The target is 4-oxalocrotonate tautomerase from Micrococcaceae.

Target sequence: MQILTEIRVNQPTEIDEKLEAAVRAAHEDARTKGKHGVLVIRRSFEHYSVLLSPDVPFGQTYERDQAMRN

Starting nanobody, numbered sequentially along its chain: EVQLLESGGGEVQPGGSLRLSCAASGFTSGLNIYHWYRQAPGKQREWVSTIFSDGGTYYAESVKGRFTISRDNAKNTLYLQMSSLRAEDTAVYYCARLSYGPNARTVWGQGTLVTVKP

The two are predicted to dock like this:
Amino acid sequence: MQILTEIRVNQPTEIDEKLEAAVRAAHEDARTKGKHGVLVIRRSFEHYSVLLSPDVPFGQTYERDQAMRN
Amino acid sequence: EVQLLESGGGEVQPGGSLRLSCAASGFTSGLNIYHWYRQAPGKQREWVSTIFSDGGTYYAESVKGRFTISRDNAKNTLYLQMSSLRAEDTAVYYCARLSYGPNARTVWGQGTLVTVKP
């Protein structure tokens, strides 16, 4: 896996804008490599990682929630 | 095609209650982070509430304690329960969600009008 972007937010209003930009950029990078999809990991309320993963089909975006709100 | 469709708006008296719905269709797999926004005439769109896939909820200070965001996964529907409505709550209410496809973008509904009579 290759981490492309680390995102930190202080308010929910920042989430969509920052994720949208990072996910779009990750898909552009994946097109040059041709095999990996995009994985978005929510590490906490304020912290997200966007990466290319061989476990995600090309052209798709999957999410993993590691914040564990239980 | 990804779509969000709001409903449930209408006229109410101050102190009244309404429940807004947002039906989601065409979205694929992944975590679903949903937002409610509102826009009063002549003003910028402002954030109201967010619900995360893990059930975490967040509210703008102006609505905290009066509005409740929730979701029904079986119906792919997002809700906003509004209580103790005030004239300042008059606005078109929009739901929004990020579409993660190859052309990642925020998807907006058409909006539903809430009018709180003086």

Every structure and outcome here is computed, and none comes from measurement.

## Trial 1

What does H35K/Y100V, in CDR1 and CDR3, do to the starting nanobody?

Predicted affinity falls, so the start remains the incumbent. Neither design can be placed reliably on the target, which leaves no contacts to explain the loss.

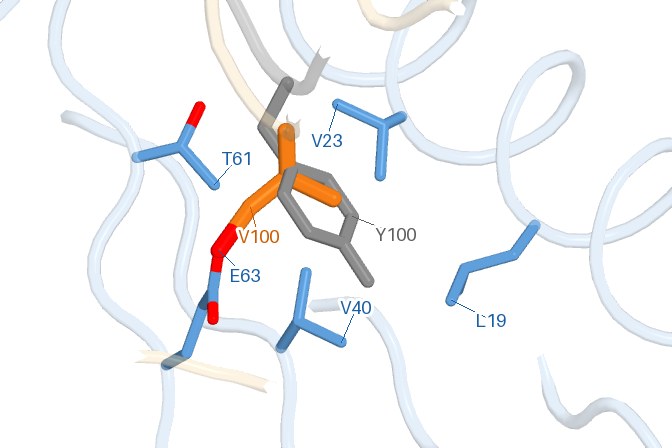
Y100V near target V40, T61 and E63, with the old side chain gray, the new one orange and target residues blue. Dashes in these pictures mark polar contacts in a single prediction; the description keeps to bonds found in a majority of the models.

## Trial 2

Does N32S, a smaller polar side chain in CDR1, make a difference?

Predicted affinity is essentially unchanged, and the incumbent stays. The placement on the target is uncertain with either residue.

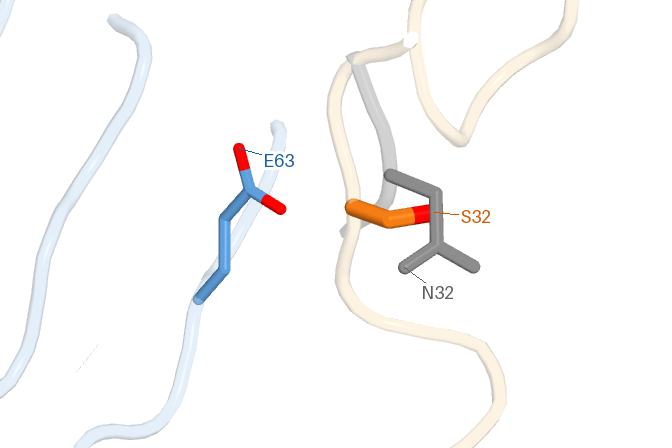
N32S beside target E63.

## Trial 3

What happens when Y100F removes a hydroxyl from CDR3?

The variant is predicted to bind more tightly and becomes the incumbent. A credible complex now emerges, with F100 against target V40, T61 and E63. This patch plausibly welcomes a ring but makes the tyrosine hydroxyl costly to bury.

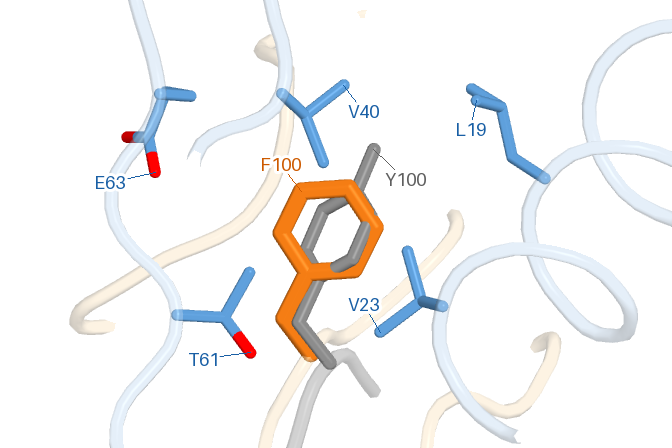
Y100F among target L19, V23, V40, T61 and E63.

## Trial 4

How does CDR3 respond to A104R?

Predicted affinity falls sharply, so alanine stays. A104 lies against target E20 and V23, and its backbone hydrogen-bonds to target R24. With arginine the complex becomes uncertain, suggesting too little room for a long side chain against this helix.

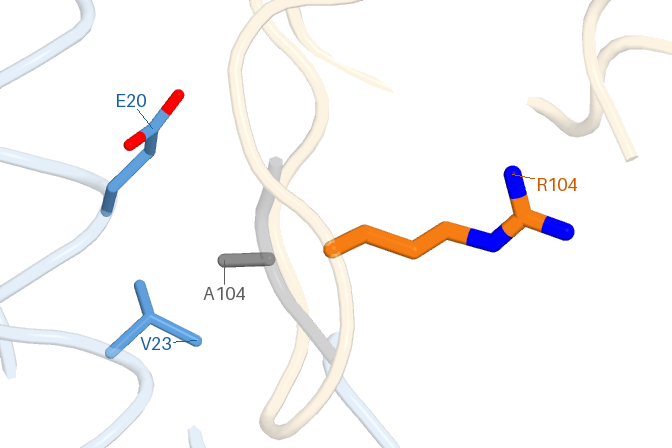
A104R laid onto the earlier design's pose, by target E20 and V23.

## Trial 5

What follows when L31F/F52I adds a ring to CDR1 and removes one from CDR2?

Predicted affinity rises, and both replacements are kept. L31 touches target R42 and Y48, while F31 also reaches V40, E63 and D65 and forms a backbone hydrogen bond to E63. I52 keeps only target F45, where F52 also meets I15 and R42. The wider reach of F31 may drive the gain, but neither replacement is tested alone.

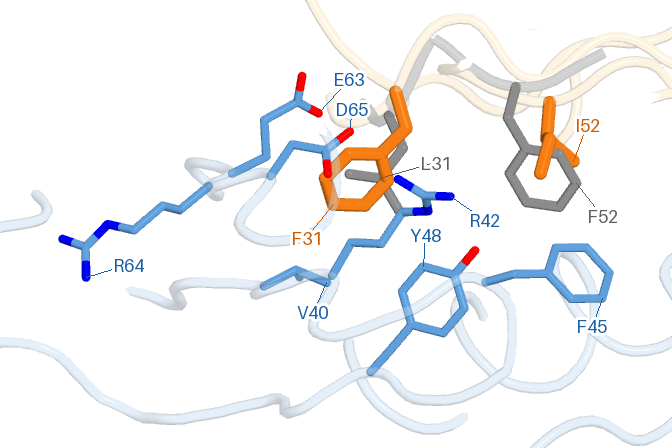
L31F/F52I with target V40, R42, F45, Y48, E63 and D65.

## Trial 6

What does a positive charge in CDR3, through F100R, bring?

The variant is predicted to bind far more weakly and is dropped. F100 rests on target L19, V40, T61 and E63, whereas arginine yields no dependable placement. Although E63 offers an opposite charge, covering the nonpolar surface around it seems to matter more.

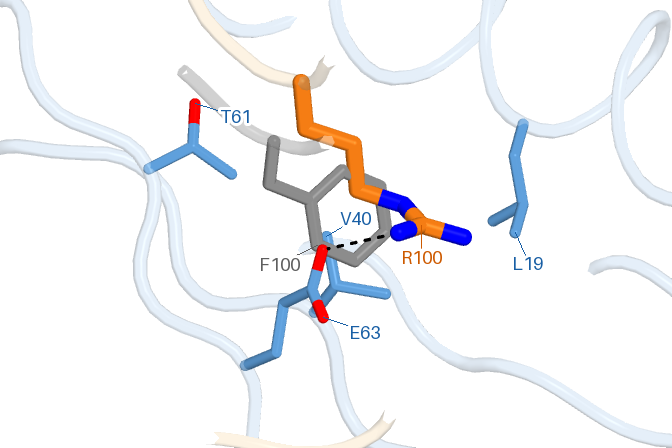
F100R near target L19, V40, T61 and E63.

## Trial 7

How does F31M, a flexible chain in place of the CDR1 ring, fare?

Predicted affinity falls, and F31 stays. Methionine keeps most of the ring's contacts but misses target D65. Binder G30 also loses its backbone hydrogen bond to target E63, while binder I33 gains contact with target Y48. A rigid ring may support this loop better.

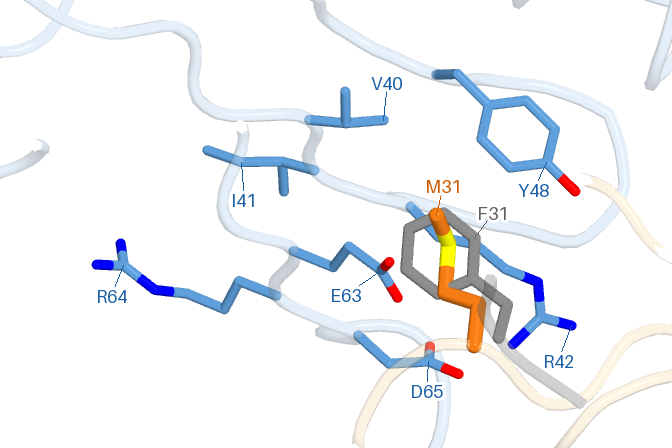
F31M among target V40, R42, Y48, E63 and D65.

## Trial 8

What about an amide at the same position, F31N?

Predicted affinity falls steeply, leaving the incumbent in place. The model no longer settles on a binding arrangement. Small, polar asparagine probably cannot replace the ring's broad contact with target V40, Y48 and their neighbors.

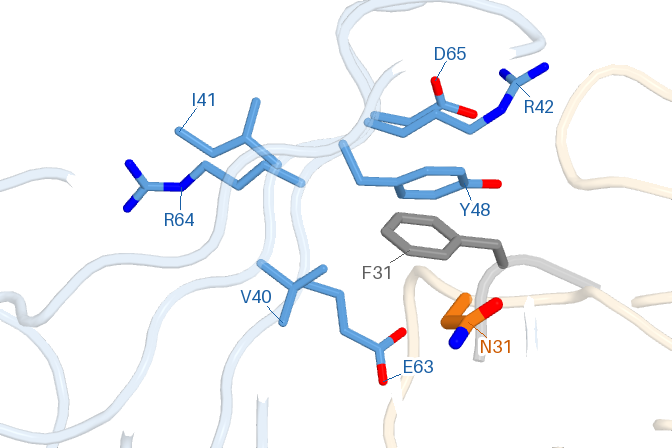
F31N near target V40, R42, Y48 and E63.

## Trial 9

What is the effect of making CDR3 more polar with L98Q?

Much weaker binding is predicted, so leucine is retained. L98 leans on D16 and L19 in a target helix, and the glutamine variant cannot be positioned reliably. The two side chains are similar in size, which points to lost hydrophobic character as the cause.

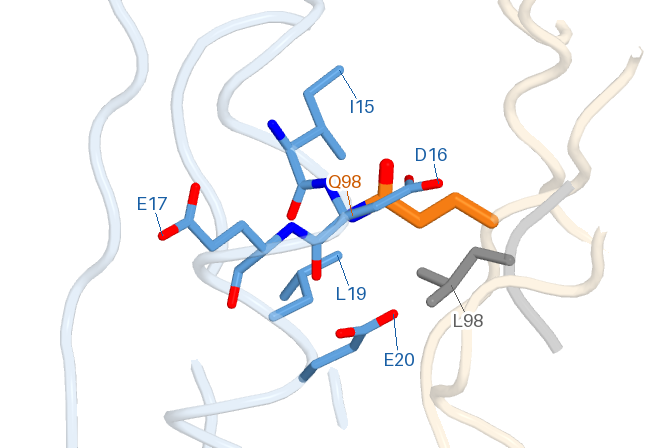
L98Q laid onto the earlier design's pose, by target D16, L19 and E20.

## Trial 10

What happens when G30H adds a side chain in CDR1?

The design is predicted to bind more weakly, and glycine stays. The backbone hydrogen bond to target E63 survives, and binder S29 even gains a hydrogen bond to that residue. The contacts do not account for the loss.

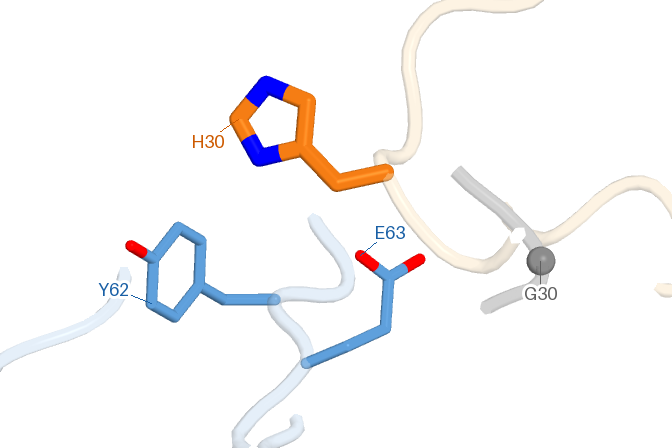
G30H near target Y62 and E63, with the old binder laid onto the new pose.

## Trial 11

How does Y58T in CDR2 compare with the incumbent?

It is predicted to bind far more weakly and is discarded. Y58 touches target P12 and F45, while threonine leaves the complex poorly defined. Aromatic rings pack well against proline and phenylalanine, and threonine is probably too short to substitute.

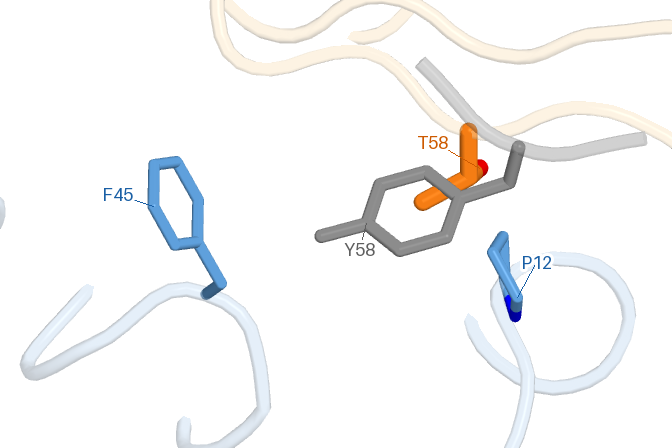
Y58T beside target P12 and F45.

## Trial 12

What comes of S29N/D54S, spanning CDR1 and CDR2?

Predicted affinity falls a long way, and neither replacement is kept. S29 only grazes target E63, but D54 forms a salt bridge with target R42. The variant has no trustworthy placement. Losing the charge pair may contribute, though its effect cannot be separated from that of S29N.

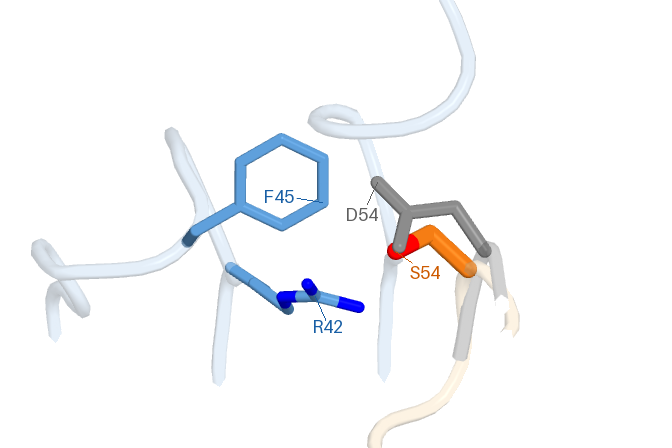
D54S near target R42 and F45.

## Trial 13

What does S29G/R105E, trimming CDR1 and reversing a charge in CDR3, do?

Tighter binding is predicted, making this the incumbent. Before and after, position 29 merely brushes target E63, as 105 does target E20. Elsewhere, binder P102 gains contact with target Q60, and binder A104 takes over from L98 against target L19. The benefit may be an indirect loop adjustment, attributable only to the pair.

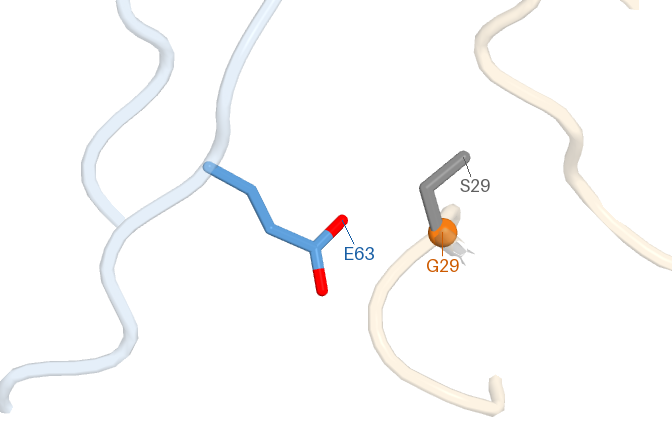
S29G beside target E63.

## Trial 14

How does F31L/I52H fare, restoring leucine in CDR1 and putting histidine in CDR2?

Predicted affinity falls sharply, so the incumbent holds. The broad contacts of F31 and the packing of I52 against target F45 give way to an uncertain complex. Reduced nonpolar contact at either position could be responsible.

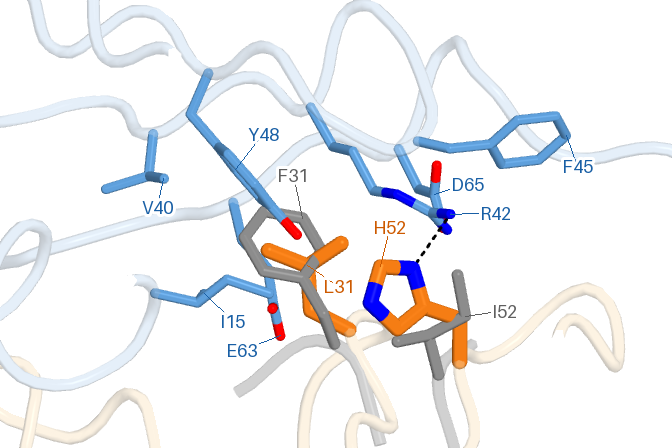
F31L/I52H with target V40, R42, F45 and Y48.

## Trial 15

What results from F31W/E105G, a larger ring in CDR1 with a glycine in CDR3?

This pair is predicted to bind much more weakly and is set aside. No convincing complex remains. Because F31 is surrounded by target residues and E105 hardly meets target E20, crowding by tryptophan is plausible, but glycine could also loosen CDR3.

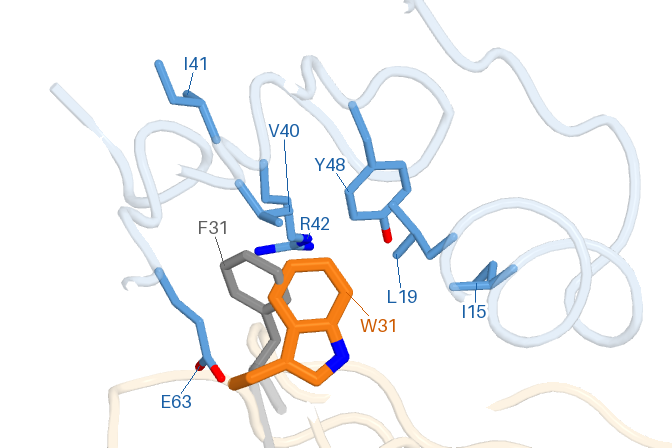
F31W among target I15, L19, V40, R42 and Y48.

## Trial 16

What does G30Q/Y58A do by enlarging a CDR1 residue and shrinking one in CDR2?

A large fall in predicted affinity rules it out. Q30 keeps the backbone hydrogen bond to target E63 and adds a bond to the backbone of target D65, while A58 still touches target P12. Among other shifts, binder S53 loses its hydrogen bond to target R42, and binder P102 leaves target Q60. Both replacements may cost something, as G30H and Y58T each do alone.

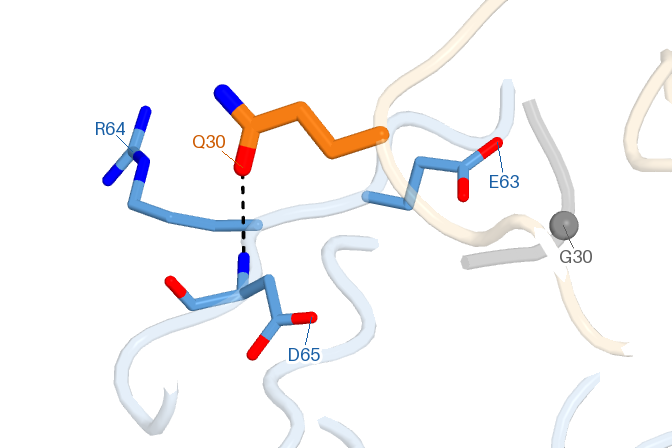
G30Q near target E63, R64 and D65, with the old binder laid onto the new pose.

## Trial 17

How do methionines in CDR1 and CDR2, F31M/I52M, perform?

The variant is predicted to bind far more weakly, and the incumbent stands. M31 again misses target D65, although M52 reaches target I15 as well as F45. In CDR3, L98 and A104 gain some helix contacts, but P102 loses target Q60 and its backbone hydrogen bond to target T61. The new contacts apparently fail to offset the losses.

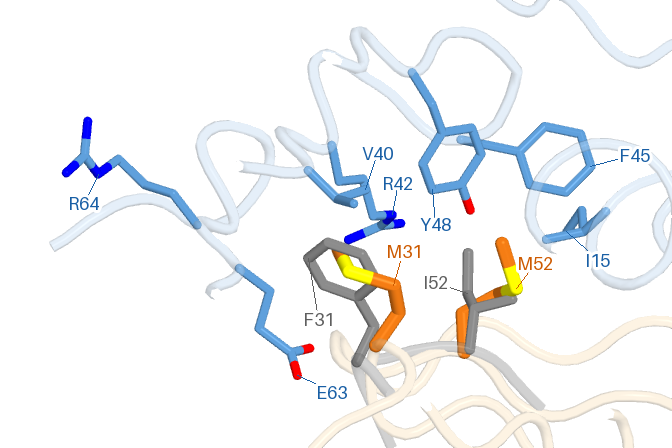
F31M/I52M with target I15, V40, R42, F45 and Y48.

## Trial 18

What does G55N in CDR2 change?

Predicted affinity rises, and the replacement is carried forward. Neither residue touches the target consistently, so the effect is probably one of loop shape. Binder I52 gains a backbone hydrogen bond to target R42, and binder S53 settles against target F45. In exchange, S53 loses hydrogen bonds to target R42 and D65, and binder D54 loses its salt bridge, which therefore appears dispensable here.

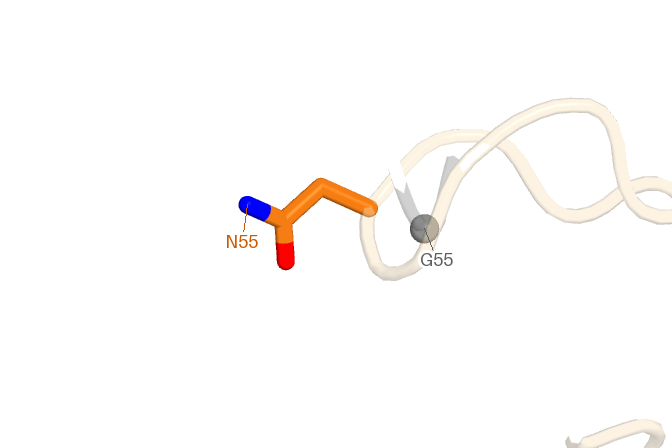
G55N, with no target residue close enough to be drawn.

## What the predictions favor

The best design carries S29G/L31F/F52I/G55N/Y100F/R105E. It is predicted to bind far more tightly than the start, with moderate confidence in its modelled interface.

Final sequence: EVQLLESGGGEVQPGGSLRLSCAASGFTGGFNIYHWYRQAPGKQREWVSTIISDNGTYYAESVKGRFTISRDNAKNTLYLQMSSLRAEDTAVYYCARLSFGPNAETVWGQGTLVTVKP

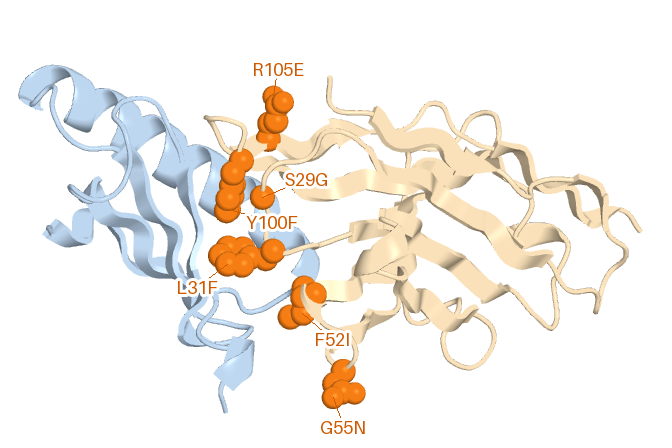
The whole final complex, with the target pale blue, the binder pale orange and side chains that differ from the start as orange spheres.

The predictions favor two binder phenylalanines around target V40 and E63, with F31 extending to R42 and Y48, and F100 to T61. Along the target helix, they prefer hydrophobic L98 against D16 and small A104 against L19, E20 and V23. Binder H35 and T106 add hydrogen bonds to that helix's acidic side chains. Aromatic Y58, with binder W47 and T50, covers target P12, while binder I52 and S53 meet target F45. Backbone hydrogen bonds from binder G30, F31, I52 and P102 tie all three loops to the target, and glycine is the preferred residue at 30.

The predictions disfavor arginine at binder position 100 or 104, a hydroxyl on the ring at 100, glutamine at 98, and removal of the ring at 31 or 58. An extra hydrogen bond does not ensure higher predicted affinity, whereas replacements with little or no direct contact, such as G55N, can raise it, apparently by repositioning their neighbors.